Client: The target is gamma-glutamylcyclotransferase from Rhabditida: MSQKASNTDNCFYYFAYGSNLLDERMHLQIKSAKYVSTGVLLNYRLGFYDHGLRWMGAVASVEQSKGDEVWGCVWHVPWSFSDDLDIQESSYHRLDVNVKVESSVIICRTYQYSNPNRQRKLPSPHYKLVIISGAIEHSLPSDYIKKLKAIKDNGYKGPIALDLIVLKYLNSNTHN

The starting nanobody, numbered sequentially like the target, is: EVQLVESGGGLVQAGGSLRLSCVASGISIEFALLAWYRQPPGNERDWVATILIAILKYADSVKGRFTVSRDNAKNTLYLQMNSLEPEDTATYYCWDNQNKIWGQGTLVTVSS

Modelled complex:
């Protein structure tokens, strides 16, 4: 009697810190995901590792790191899309994390890159732009956005298989 | 300090066109999340359009008629309004979402 039947009752919380910060990217495959809030994952740091073919550069992950923090988006994702999200994150494993949102803590699923022999490498300009755009779109703290902008990229200028509007910005600035 | 100054408002007949400008100072608009809002007389401010990088979004009531753009060299945001209707009569405001700053507004009156 205390539980309310609704579509939101059939959802799980998902914490995104990479490309799924951007609405356009998140809804490319998970159309019915609903943004809940911006949140922070305390005592973790954002890093970029190895080389993925999706973005032609290092892939993002989070690792425990005392005193550091990772900002991101909390999404409500229908359970019917749980396997689809796993497939999107196939090089990652699920991790349950405590995400601080305003005065509350929400237990969220996130994804951590699975390679134990991972090496720090640079993300592509494309991946970096998508992450920064999502961070701006959802009003992540300005100091955090400055840190994202300061991340060096690998200078890749070739194609990306994903067709995202935000990436047209890089094409329109090819003269630069 | 961040400032936004709108201009280009005026009186126009229905079916006409008008271009609004929003000159920014104290910020670079290239990576800013900027928006146009409008406030019809006696009403609340309504969202009109948003620009973030290459991502453009429009309220349903203005899709196909209004275009938002920017000129990074002039640090200026534009709103091109075509096929104007009397319902478009409002004070139009520029908004910087990150800094939570409004411009002073510019009045657009569309006569029948």
């Amino acid at each position: 009697m205390s539980q309310k039947a609704s579509n939101t009752d059939n959802c799980f919380y998902y914490f995104a810190y990479g490309s799924n910060l951007l609405d356009e990217r998140m809804h490319l495959q998970i159309k019915s995901a609903k943004y809940v809030s911006t949140g922070v994952l305390l005592n973790y740091r954002l890093g970029f590792y190895d080389h993925g073919l999706r973005w032609m550069g290092a892939v993002a992950s989070v690792e425990q790191s005392k005193g550091d923090e990772v900002w991101g988006c909390v999404w409500h994702v229908p359970w019917s899309f749980s396997d689809d999200l796993d497939i999107q994150e196939s090089s990652y494993h699920r991790l349950d994390v405590n995400v601080k949102v305003e005065s509350s803590v929400i237990i969220c699923r996130t994804y951590q890159y699975s390679n134990p022999n991972r090496q720090r490498k640079l993300p592509s300009p494309h991946y970096k732009l998508v992450i920064i755009s999502g961070a701006i779109e959802h009003s992540l703290p300005s100091d955090y956005i400055k840190k994202l902008k300061a991340i060096k990229d690998n200078g890749y200028k070739g194609p990306i298989a994903l067709d995202l509007i935000v990436l047209k910005y890089l094409n329109s600035n090819t003269h630069n | 300090e961040v400032q936004l100054v709108e201009s280009g408002g005026g009186l126009v007949q229905a079916g006409g066109s008008l271009r609004l400008s929003c000159v920014a100072s104290g910020i670079s608009i290239e990576f800013a999340l900027l928006a146009w809002y409008r406030q019809p007389p006696g009403n609340e401010r309504d969202w009109v359009a948003t620009i973030l990088i290459a991502i453009l979004k429009y309220a349903d009531s203005v899709k196909g008629r209004f275009t938002v753009s920017r000129d990074n060299a002039k640090n200026t945001l534009y709103l091109q309004m075509n096929s104007l209707e009397p319902e478009d009569t409002a004070t139009y405001y520029c908004w910087d979402n990150q800094n939570k700053i409004w411009g002073q507004g510019t009045l657009v009156t569309v006569s029948s």

Consultant: All the structures and binding effects we discuss are predicted, not measured.

Client: Will Q98K, in CDR3, let the binder engage the target more strongly?

Consultant: No, far less strongly, by prediction. The binder's Q98 only grazes target I136, and with lysine there the model finds no reliable binding arrangement, so contacts can't explain the drop.

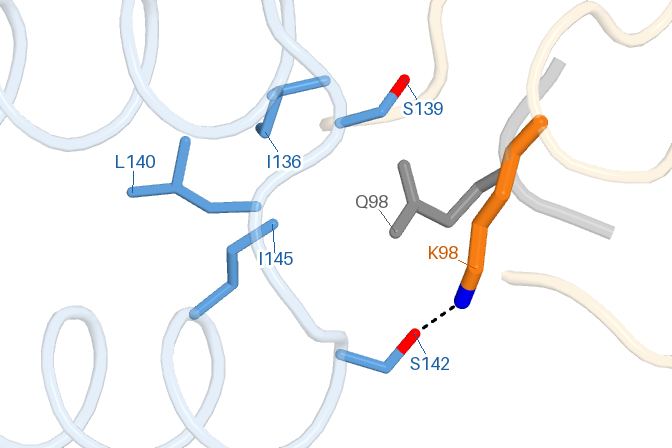
Q98K near target I136, S139 and L140, with the old side chain gray, the new one orange and target residues blue. Dashes in these pictures mark polar contacts in a single prediction; the text follows the consensus of the predictions, so the two can differ.

Client: Is binding better after F31W and L33F in CDR1, or not?

Consultant: Better, yes, in the model, and this becomes the best design so far. The binder's F31 rests against target Y169, whereas W31 reaches L129, I132, I136 and K149. Binder position 33 goes from brushing target I136 and E137 to lying against E137, while binder K57 loses its salt bridge to E137. Tryptophan's larger ring plausibly buries more hydrophobic helix surface, though the two mutations share the credit.

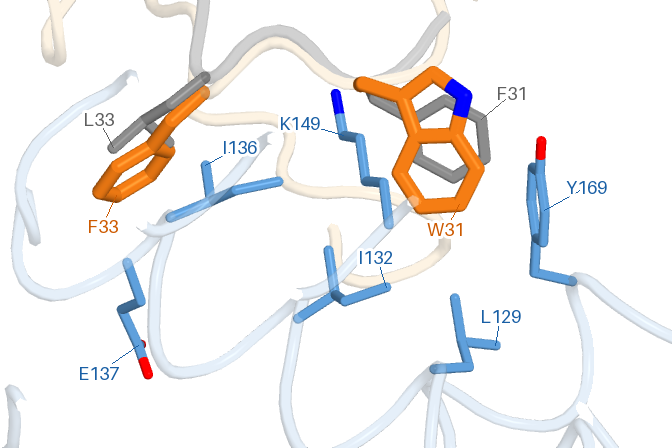
F31W and L33F with target L129, I132, I136, E137, K149 and Y169.

Client: What's the verdict on Q98K in this new background?

Consultant: Neutral. Predicted binding is about unchanged, so Q98 stays. The glutamine now sits against target I136; lysine trades that for a hydrogen bond to the target's L140 backbone and contact with S142. The exchange seems even, showing how a mutation's effect can depend on the rest of the binder.

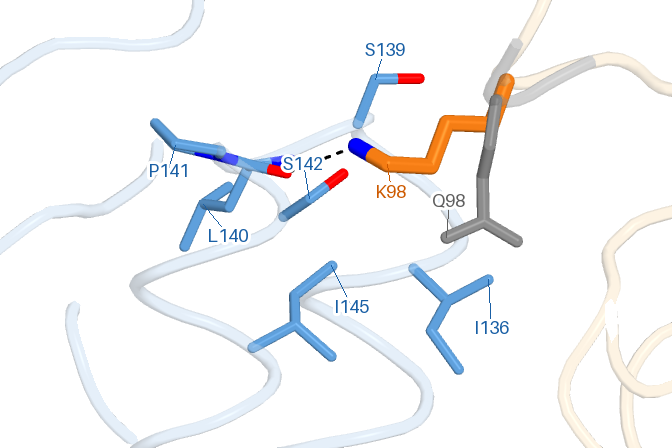
Q98K with target I136, L140 and S142.

Client: Is binding lost with A32S in CDR1?

Consultant: No, it's predicted to improve, making this the best design so far. Alanine has no steady target contact, and serine only skims target I136. Elsewhere, though, binder W31 gains target Y169, binder I53 gains S133, and binder A54 gains K168. The small hydroxyl may help indirectly by settling the loops.

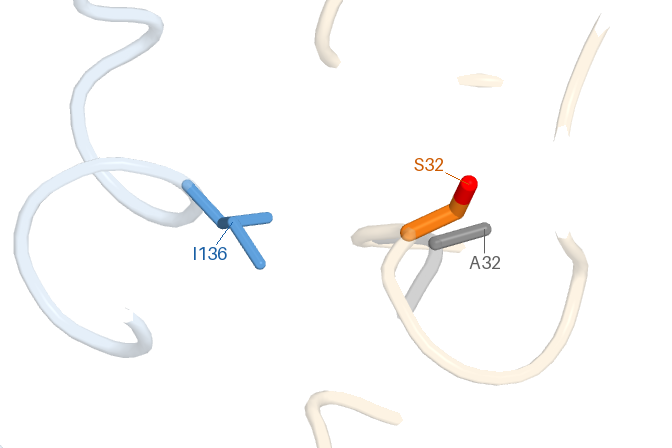
A32S beside target I136.

Client: What would you expect from L52V with I55V in CDR2?

Consultant: Expect much weaker binding. The binder's L52 covers target I136 and E137, and its I55 meets target E24, I165 and V166. The mutant can't be placed with confidence. Valine is still hydrophobic, but may be too short at one or both positions.

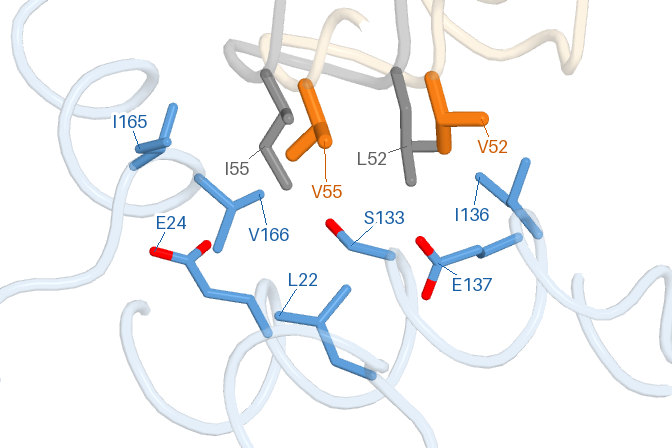
L52V and I55V with target E24, I136, E137, I165 and V166.

Client: True or false: Q98L would boost the binder's affinity.

Consultant: False; predicted affinity falls sharply. Leucine leaves target I136 for S139 and I145, and the contacts that binder W31, I53 and A54 gained with A32S disappear. Replacing the polar amide with a greasy branch may pull the binder out of position.

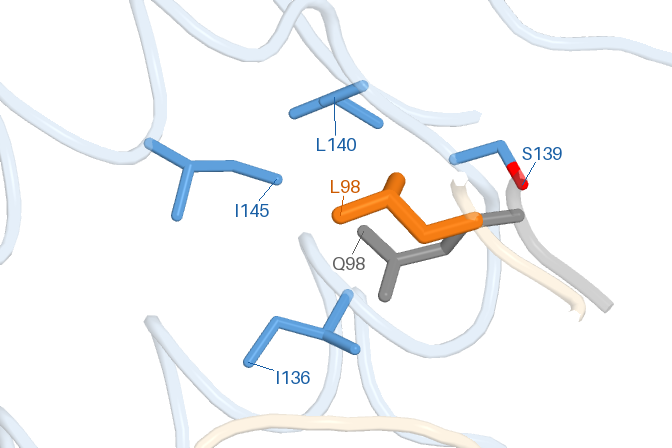
Q98L with target I136, S139 and I145.

Client: Will I55W with Q98M make the binder hold on more strongly?

Consultant: No, the predicted hold is far weaker. Binder W55 keeps target I165 but loses E24 and V166, and binder I53 loses target S133. The methionine keeps target I136 and adds I145. Tryptophan may be too bulky for isoleucine's place, but either mutation could be responsible.

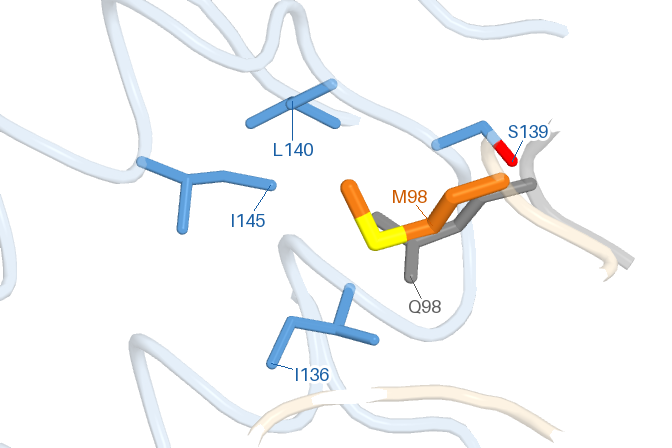
Q98M with target I136, S139 and I145.

Client: Is binding better after I55Y and Q98V, or not?

Consultant: Not better. It's computed to be much worse, with no dependable structure for the complex. A ring at binder position 55 may fit poorly against target I165 and V166, and valine lacks glutamine's reach and polarity, but I can't separate those effects.

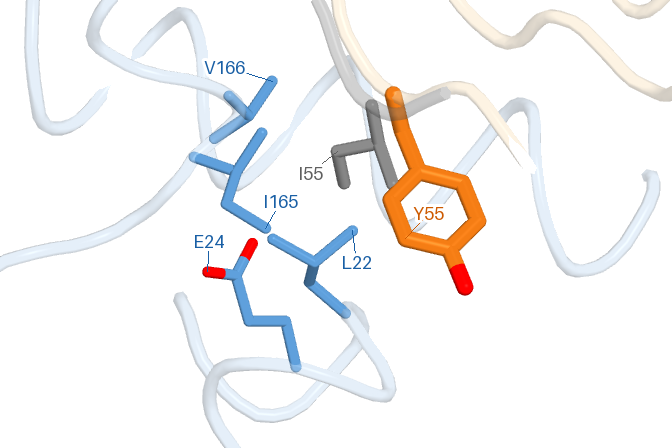
I55Y with target L22, E24, I165 and V166.

Client: What's the verdict on S28T with F33L in CDR1?

Consultant: Unfavourable, with weaker predicted binding. Binder position 28 makes no lasting target contact either way, and position 33 still meets target E137. However, binder I53 loses target S133, and binder Q98 loses target I136. The phenylalanine ring may brace neighbouring loops, although S28T could also matter.

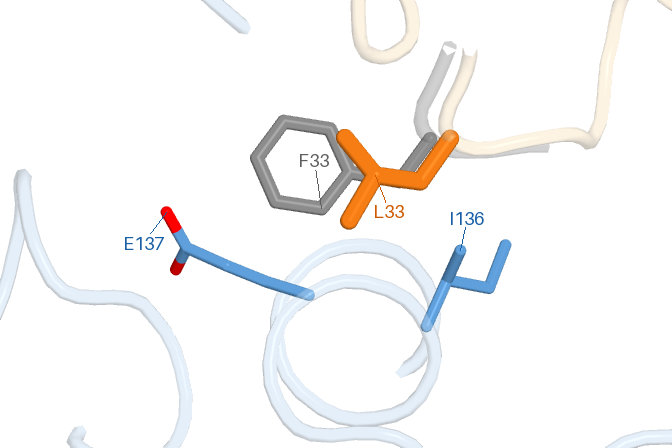
F33L beside target I136 and E137.

Client: Is binding lost with L52F?

Consultant: Yes, modelled binding declines steeply. Leucine touches both target I136 and E137, while phenylalanine keeps only E137. Binder W31 also loses I136, and binder I53 and A54 lose target S133 and K168, respectively. The rigid ring probably wedges the surfaces apart.

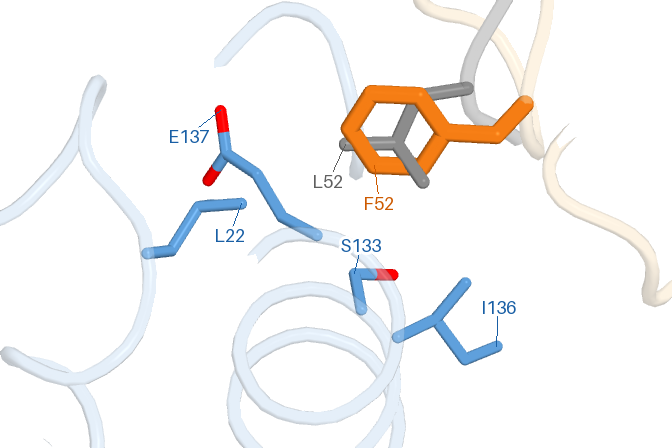
L52F with target S133, I136 and E137.

Client: What would you expect if W31I and A54Y were applied together?

Consultant: Expect far weaker binding, likely. The binder's W31 spans target L129, I132, I136, K149 and Y169, while its A54, in CDR2, tucks against target V166, K168 and Y169. No trustworthy placement emerges for the mutant. Isoleucine may cover too little, and tyrosine may crowd a space that suits a methyl group.

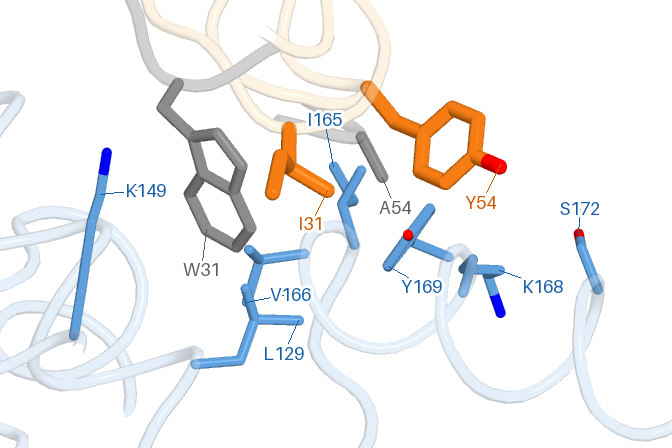
W31I and A54Y with target L129, K149, V166, K168 and Y169.

Client: True or false: W31V with S32R would raise affinity.

Consultant: False; computed affinity goes far down, and the binder's position is uncertain. Valine presumably can't cover tryptophan's broad patch, and arginine puts a long, charged chain where serine just brushes target I136. Either could do the damage.

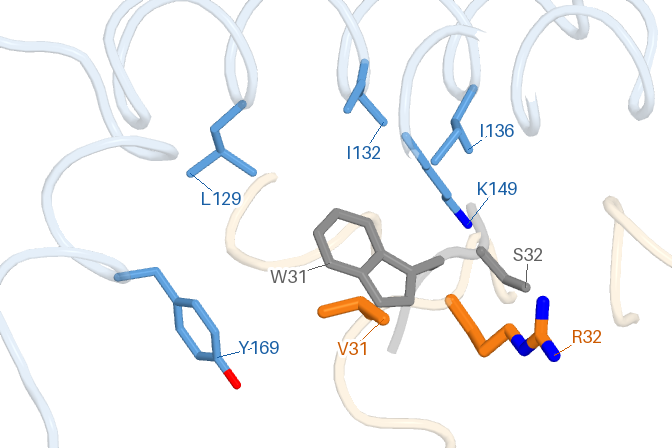
W31V and S32R with target L129, I132, I136, K149 and Y169.

Client: Will I53V in CDR2 and N97L in CDR3 let the binder engage more strongly?

Consultant: No, much less strongly in the prediction. Binder I53 contacts target L129, S133, V166 and Y169; valine retains only Y169. Binder position 97 loses its faint touch on target E137 and S139. Binder A54, I55 and Q98 also shed contacts, so the shorter side chain may loosen the whole fit, with N97L possibly contributing.

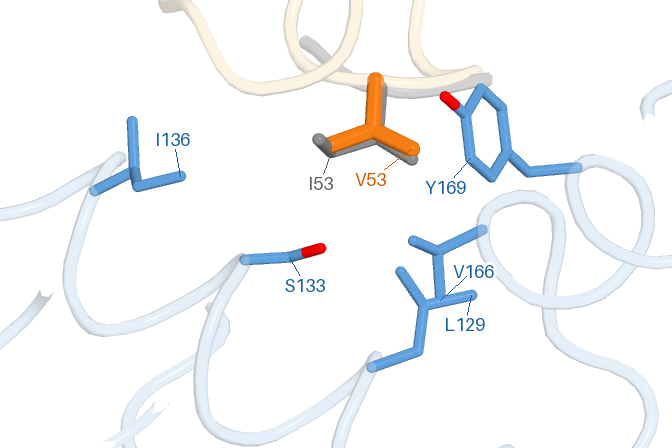
I53V with target L129, S133, V166 and Y169.

Client: Is binding better after I53T and N97S, or not?

Consultant: Not better. It's predicted to be far worse, and there is no convincing complex to inspect. Threonine would bring a shorter, polar side chain to isoleucine's largely hydrophobic site, which could be costly. The serine's share is unknown.

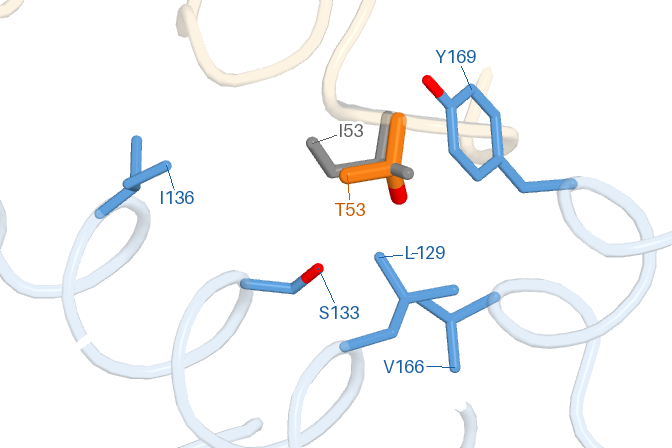
I53T with target L129, S133, V166 and Y169.

Client: What's the verdict on I29V in CDR1 with Q98N?

Consultant: Favourable: predicted binding improves greatly, and both mutations are kept. Binder position 29 has no steady target contact before or after. Where binder Q98 leans on target I136, N98 hydrogen-bonds to that residue's backbone and to target S139. The shorter amide seems well placed for these partners, though I29V may help by shaping its loop.

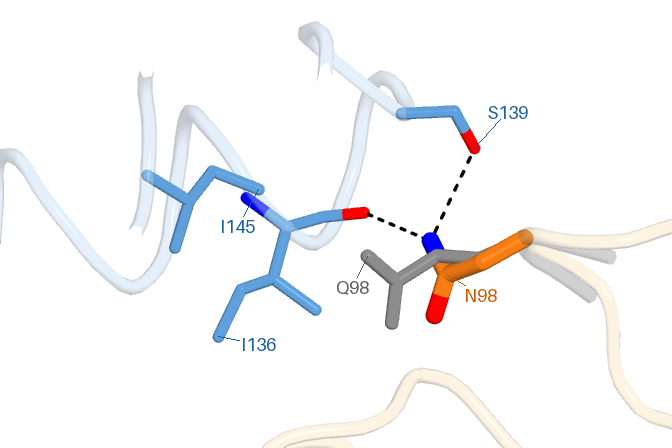
Q98N with target I136, S139 and I145.

Client: Which design is best overall?

Consultant: That mutant, which carries I29V, F31W, A32S, L33F and Q98N and is predicted to bind far better than the start, with a confidently modelled interface: EVQLVESGGGLVQAGGSLRLSCVASGISVEWSFLAWYRQPPGNERDWVATILIAILKYADSVKGRFTVSRDNAKNTLYLQMNSLEPEDTATYYCWDNNNKIWGQGTLVTVSS

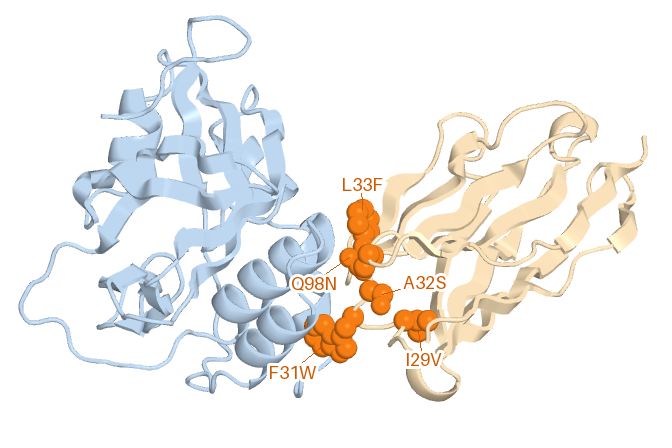
The final complex, with the target pale blue, the binder pale orange and side chains that differ from the start as orange spheres.

Client: So what does this target want from a binder?

Consultant: The predictions favour closely fitted hydrophobic side chains on its helices, supported by hydrogen bonds. In the binder's CDR1, that means a broad W31 across target L129, I132 and I136, a small S32, an aromatic F33 against target E137, and E30 hydrogen-bonding to target Y169. In CDR2, they favour aliphatic L52, I53 and I55 with a tiny A54, together covering target S133, I136, E137, I165, V166 and Y169. In CDR3, they favour N98's short amide, bonded to the target's I136 backbone and S139.

They argue against phenylalanine at binder position 52 and leucine at 98, where lysine is neutral at best. Shrinking 31, 52, 53 or 55, putting rings at 54 or 55, placing arginine at 32 and replacing N97 also look unfavourable, though that evidence comes only from paired mutations.